The site on this bacterial SIS domain-containing protein poses a problem of mixed chemistry. Leucine, valine and tyrosine side chains lie among lysines and carboxylates on a mostly helical surface, so a binder has to cover greasy groups while accommodating charges of both signs. The structures and binding outcomes here are all computed, so they are plausible guesses and not measurements.

The target sequence is: MSLDYVNQYLSETEKIIQDIDRNSIARAIDLLSDLKRDQGRLFILGIGGSAGNASHAVNDFRKICNIEAYAPTDNVSELTAWTNDDSFDVIFKNWLSTSKLSAKDALLVFSVGGGSLKASYNLVLAMEAAKEVGARIVSIVSRDGGAAKKLSDVCILVPVVAQERITPHAEGWQAILWHLIVGGIRD

The starting minibinder, 89 residues long, is: GSADVNSPENALLRKRAKDLMLALVRRIAKEASKPDPNEAKIADLVEDIRETVEVLREVSTPEEAEAFIAKVKGKLAPYPGEAIREFLQ

The binder lays its first helix across the site. Its Leu13, Arg16 and Leu20 gather around target Leu117, a loop residue, while its Arg26, Arg27 and Lys30 face the helical stretch carrying target Glu128 and Glu132. From the binder's second helix, Val55 also meets target Leu117, and Asp48 pairs with target Lys150.

The first variant is Asp19Glu, in the first helix, and predicted binding is greatly improved. The aspartate only grazes target Tyr121, whereas the glutamate, one methylene longer, comes near target Asp89. Bringing like charges together should cost something, so that contact does not explain the gain. The extra reach may let the side chain settle better against the surface around Tyr121. The swap is kept.

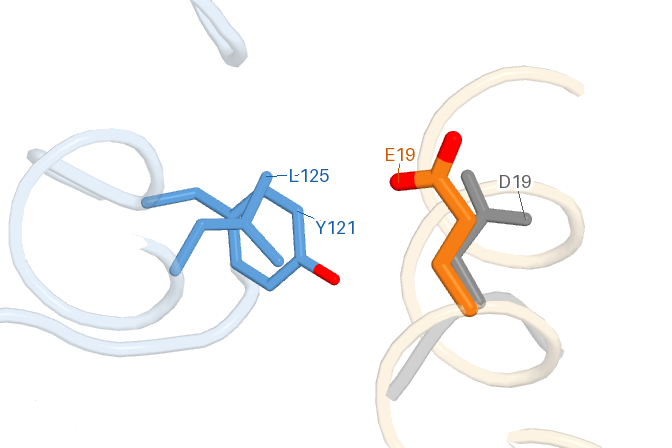
Asp19Glu beside target Tyr121 and Leu125, with the old side chain in gray, the new one in orange and target residues in blue. Here and below, any dashes link polar atoms that lie close in one sampled model; the discussion ignores those that don't recur across predictions.

Adding Leu24Gln, further along the same helix, improves predicted binding. Leucine and glutamine both merely brush target Glu128, and the differences appear elsewhere. Binder Glu19 now rests on target Leu125, binder Leu20 reaches target Val124, and binder Glu51 forms a salt bridge with target Lys150. Binder Arg27 also loses its close approach to the like charge of target Lys131. The benefit is probably indirect, a small adjustment in how the binder sits. Gln24 joins Glu19 in the best design so far.

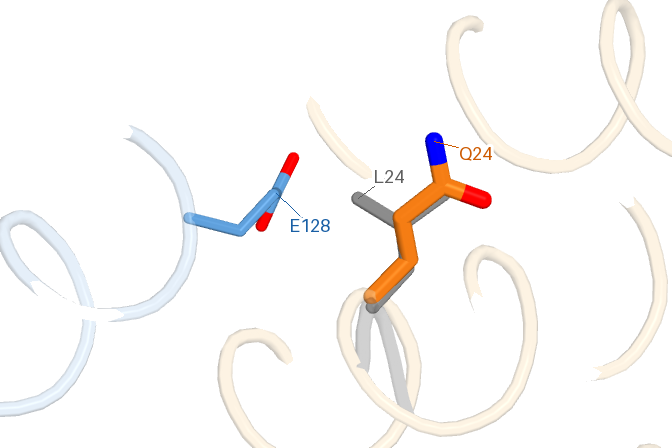
Leu24Gln, shown with target Glu128.

With Thr52Phe, in the second helix, predicted binding is reduced. The ring lies against target Leu117, which the threonine scarcely reaches, and binder Gln24 gains a hydrogen bond to target Glu128. However, binder Glu19 leaves target Leu125, binder Glu51 loses its salt bridge, and binder Arg27 is back near target Lys131. The bulky ring seems to gain its contact at the expense of the wider fit, and Thr52 stays.

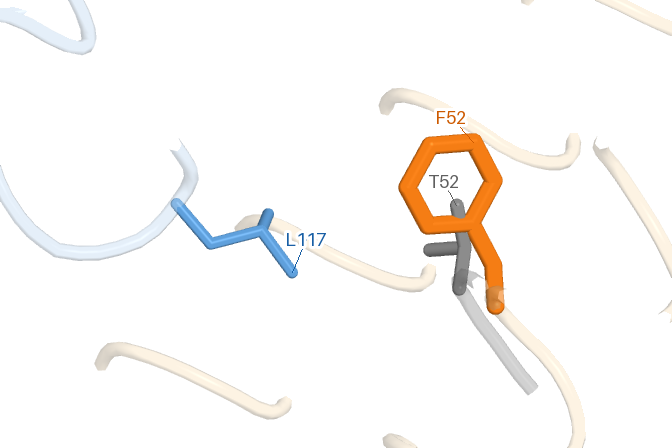
Thr52Phe next to target Leu117.

Ala23Ile, in the first helix, leaves predicted binding essentially unchanged. The alanine sits at the fringe of target Glu128 and Glu132, and the larger isoleucine presses against Glu128. There is evidently room here, but hydrocarbon laid against a charged residue may earn little. The swap is not carried forward.

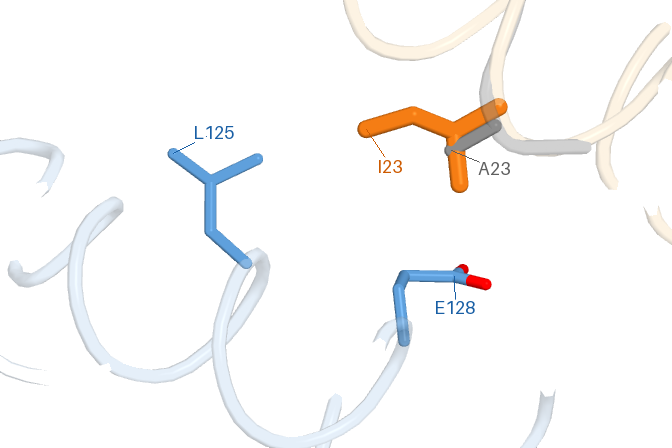
Ala23Ile with target Leu125 and Glu128.

Predicted binding is sharply reduced by Arg16Asn, also in the first helix. The arginine forms a salt bridge with target Asp89, donates a hydrogen bond to the backbone of target Leu117, and lies along both Leu117 and target Tyr121. Asparagine keeps only the Tyr121 contacts, including a hydrogen bond from its own backbone. Binder Glu19 also loses the hydrogen bond to Tyr121 and the contact with target Leu125 that it has in the best design so far. A short, neutral amide apparently cannot span this part of the site, so Arg16 remains.

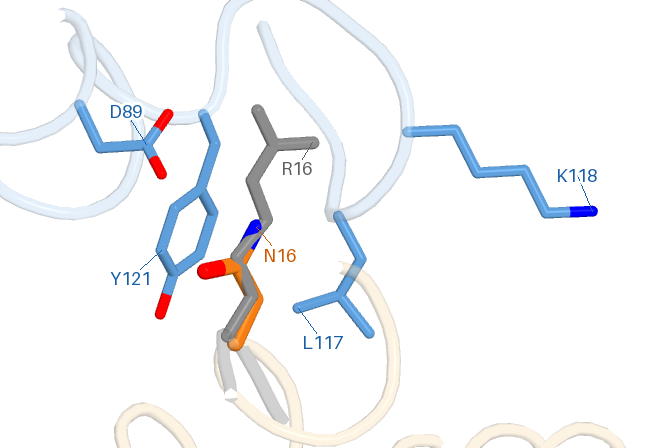
Arg16Asn among target Asp89, Leu117, Lys118 and Tyr121.

One helical turn along, Leu20Arg greatly reduces predicted binding. The leucine nestles against target Leu117, Val124 and Glu128. Arginine still touches Leu117, adds target Tyr121 and makes a salt bridge with Glu128, but it gives up Val124. Meanwhile binder Leu13 comes off Leu117, and binder Glu19 loses its hold on target Tyr121 and Leu125. The likely lesson is that a new ion pair does not pay for disturbing a hydrophobic cluster. Leu20 is retained.

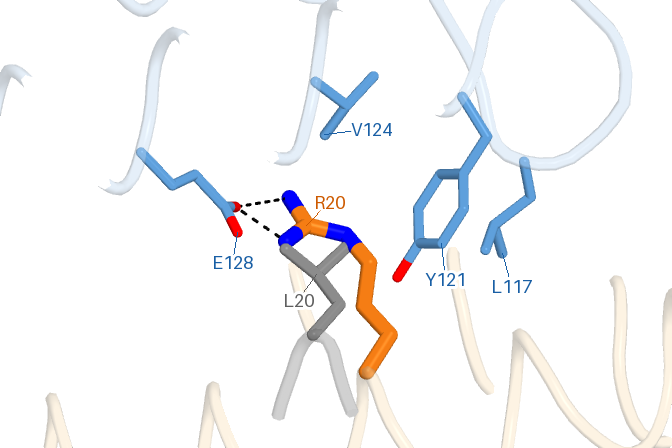
Leu20Arg with target Leu117, Tyr121, Val124 and Glu128.

For Asp48Ala, in the second helix, predicted binding is about the same. The salt bridge to target Lys150 disappears, and alanine finds no lasting partner on the target. Exposed salt bridges are often worth little because water solvates the separated charges well, and binder Glu51 may be enough to satisfy this lysine. The best design so far keeps Asp48.

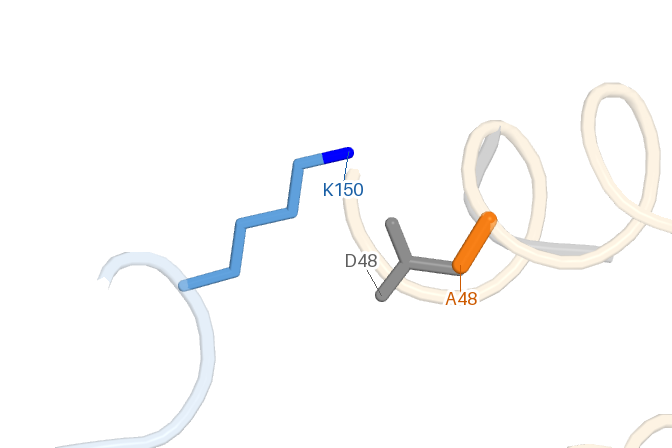
Asp48Ala and target Lys150.

The next variant carries Arg27Phe in the first helix, and predicted binding is reduced. Like the arginine, the ring leans on target Lys131 and Glu132, but it replaces the salt bridge to target Glu128 with a simple touch. Binder Leu20 also loses target Val124 and Glu128, and binder Glu19 loses target Leu125. This ion pair may matter because it helps hold the neighbouring turns of the helix against the target. The arginine stays.

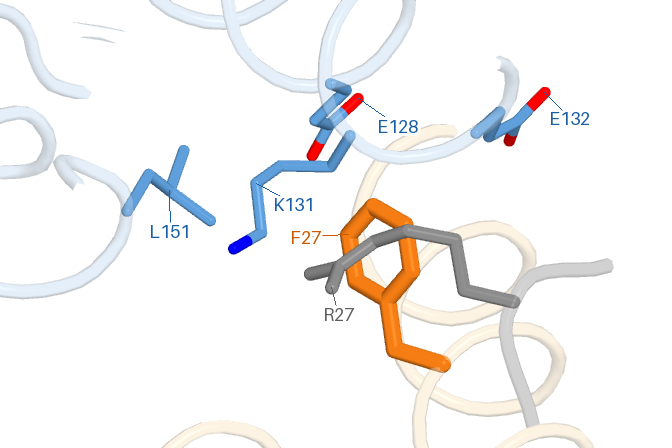
Arg27Phe alongside target Glu128, Lys131, Glu132 and Leu151.

Glu19Trp brings a large reduction in predicted binding. Tryptophan keeps the contact with target Leu125, adds one with target Lys93 and removes the negative charge near target Asp89, all of which looks attractive. It lacks the glutamate's hydrogen bond to target Tyr121, though. That suggests a well-placed acceptor counts for more here than extra surface, although the bulk of the indole could also be at fault. The swap is dropped.

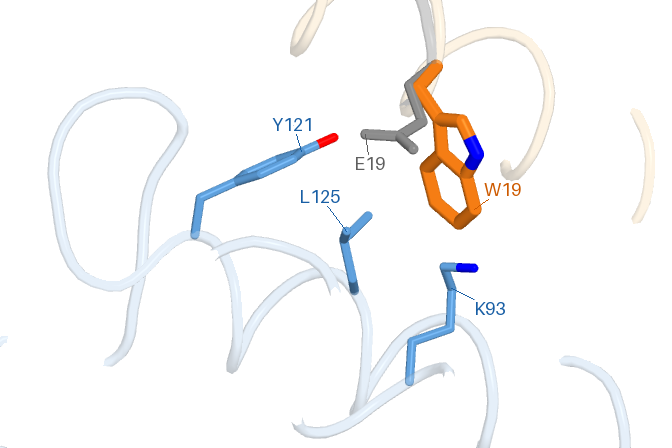
Glu19Trp with target Lys93, Tyr121 and Leu125.

With Arg16Phe, predicted binding is greatly reduced. The modelled complex is too uncertain to say where the ring goes or what it touches. On chemistry alone, a phenyl group can reproduce neither the arginine's salt bridge to target Asp89 nor its hydrogen bond to the backbone of target Leu117, which is a plausible cause. Arg16 is kept.

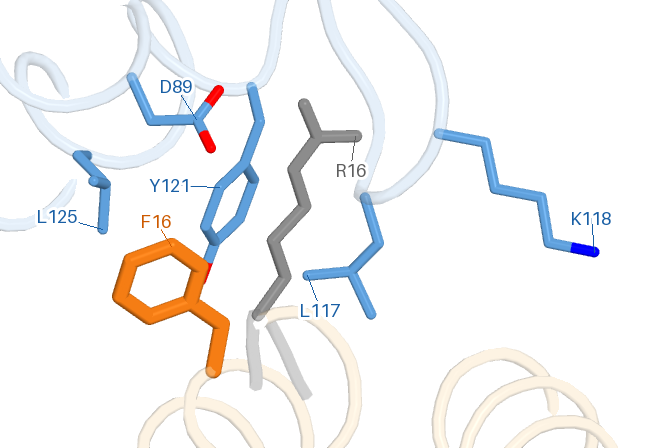
Arg16Phe, drawn with target Asp89, Leu117, Lys118, Tyr121 and Leu125.

Glu19Asp restores the starting residue, now with Gln24 present, and predicted binding is strongly reduced. The shorter side chain loses the hydrogen bond to target Tyr121, which it now only skims, and no longer rests on target Leu125. Since both residues carry the same charge, the comparison points to reach as the glutamate's advantage. Glu19 stays in place.

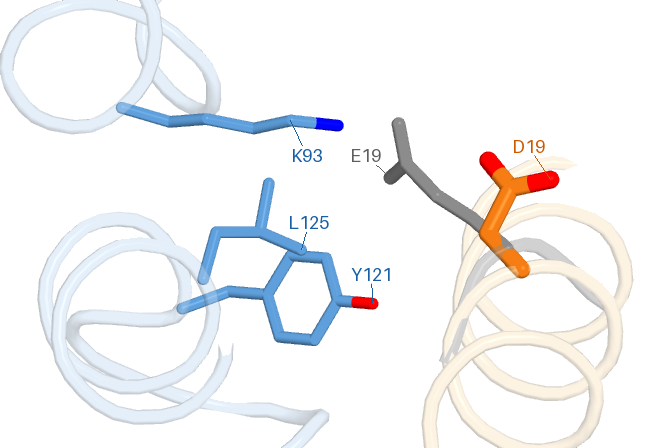
Glu19Asp near target Lys93, Tyr121 and Leu125.

In the second helix, Leu45Ile improves predicted binding. Neither residue makes a persistent contact with the target, so the interface offers no explanation. Moving the side chain's branch point might alter how the binder's own helices fit together, but that is conjecture. The best design so far now carries Glu19, Gln24 and Ile45.

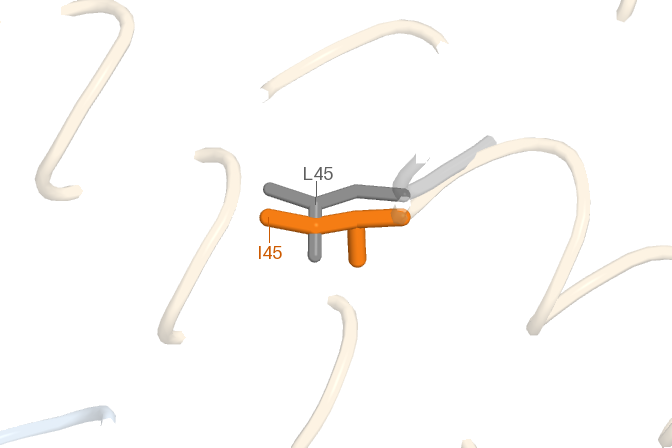
Leu45Ile, with no target residue close enough to be drawn.

On that background, predicted binding is effectively unchanged by Val55Asn, further along the second helix. Asparagine lies against target Leu117 just as valine does. Tolerance of a polar amide suggests that this is a peripheral contact, where a hydrophobic side chain is optional. Val55 is retained.

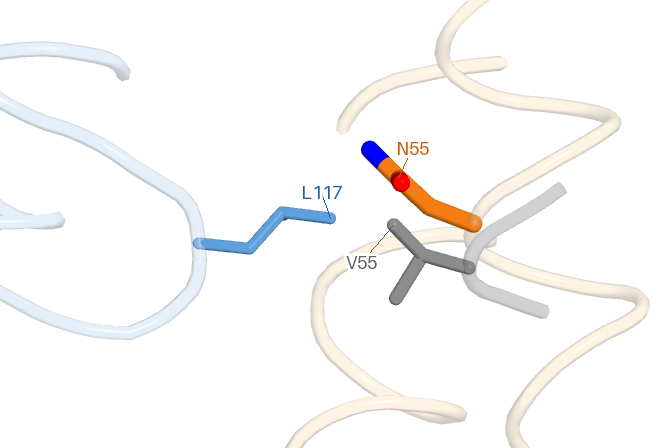
Val55Asn beside target Leu117.

Glu19Asn reduces predicted binding. The neutral amide removes the like-charge pairing with target Asp89, but it makes only glancing contact with target Tyr121 and Leu125, and the hydrogen bond to the tyrosine is gone. Asparagine is about as long as aspartate, so it probably shares the problem of reach, and shedding the charge does not make up for it. The glutamate is kept.

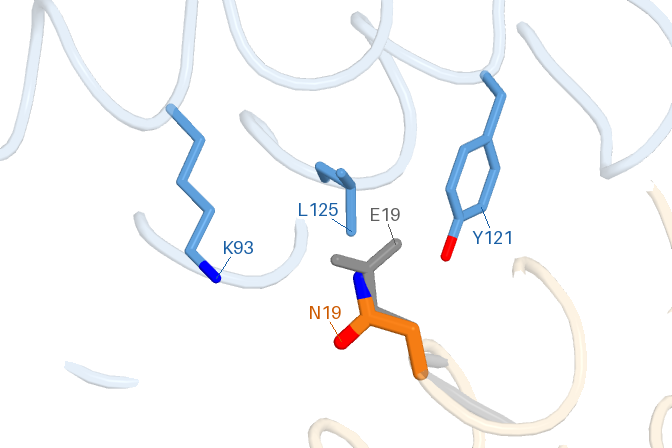
Glu19Asn, shown with target Lys93, Tyr121 and Leu125.

Ile69Val, in the third helix, makes no appreciable difference to predicted binding. Neither side chain engages the target in any sustained way, and the binder seems to absorb the loss of a methyl group here. The swap is not taken up.

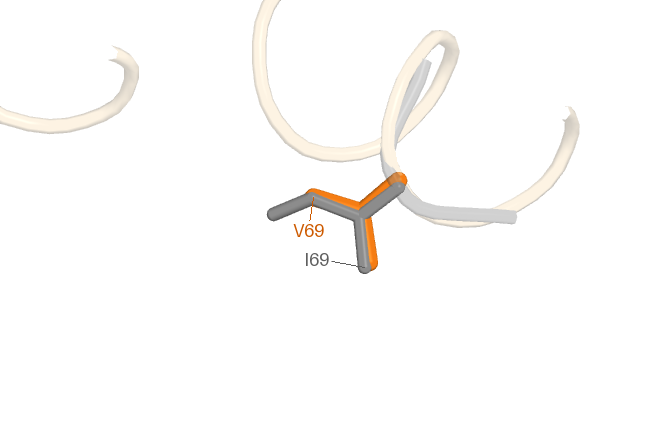
Ile69Val, at a position with no target residue near enough to show.

With Arg16His, predicted binding is reduced by a wide margin. Histidine preserves much of the arginine's pattern, lying against target Leu117 and Tyr121 and keeping the hydrogen bonds to both. At target Asp89, however, the salt bridge becomes a hydrogen bond, and binder Glu19 slips off target Leu125. Histidine is shorter than arginine and mostly uncharged at neutral pH. Taken with the asparagine and phenylalanine variants, this suggests that the position needs a positive charge on a long side chain, and the arginine stays.

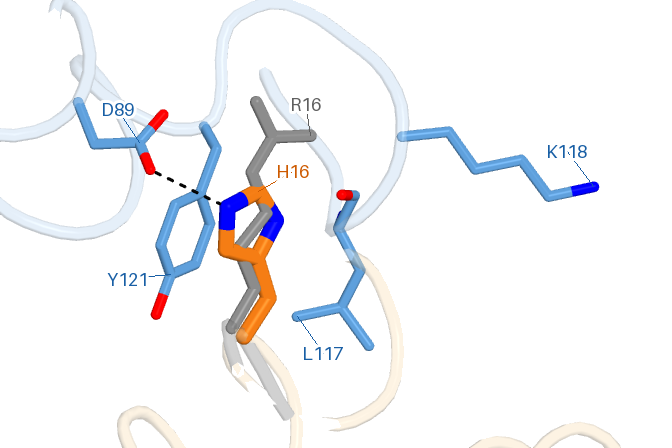
Arg16His among target Asp89, Leu117, Lys118 and Tyr121.

The best design overall combines Asp19Glu, Leu24Gln and Leu45Ile. Its predicted binding is greatly improved over the start, and its interface is modelled with confidence.

Its sequence is: GSADVNSPENALLRKRAKELMLAQVRRIAKEASKPDPNEAKIADIVEDIRETVEVLREVSTPEEAEAFIAKVKGKLAPYPGEAIREFLQ

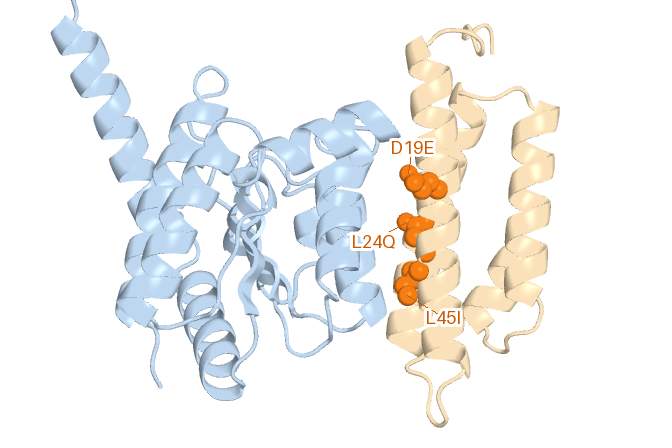
The whole final complex, with the target in pale blue, the binder in pale orange and the side chains that differ from the start as orange spheres.

What the predictions favor against this target is an interface carried by binder positions 16, 19, 20 and 27, all on the first helix. Position 16 wants arginine, linking target Asp89 to the backbone of target Leu117. Position 19 wants glutamate, long enough to hydrogen-bond to target Tyr121 and rest on target Leu125 despite the like charge nearby. Position 20 favors leucine against target Leu117 and Val124, and position 27 favors arginine paired with target Glu128, though each was compared with just one alternative. Binder Leu13, Arg26 and Lys30 also make contacts, but their importance is untested.

Around that core, the predictions prefer glutamine at binder position 24 and isoleucine at 45, probably for indirect reasons, and are indifferent to the swaps tried at 23, 48, 55 and 69. They argue against shorter or aromatic side chains at 16 and 19, arginine in the hydrophobic patch at 20, and phenylalanine at 27 or 52. On this surface, a new local contact is best avoided when it loosens the contacts the first helix already makes.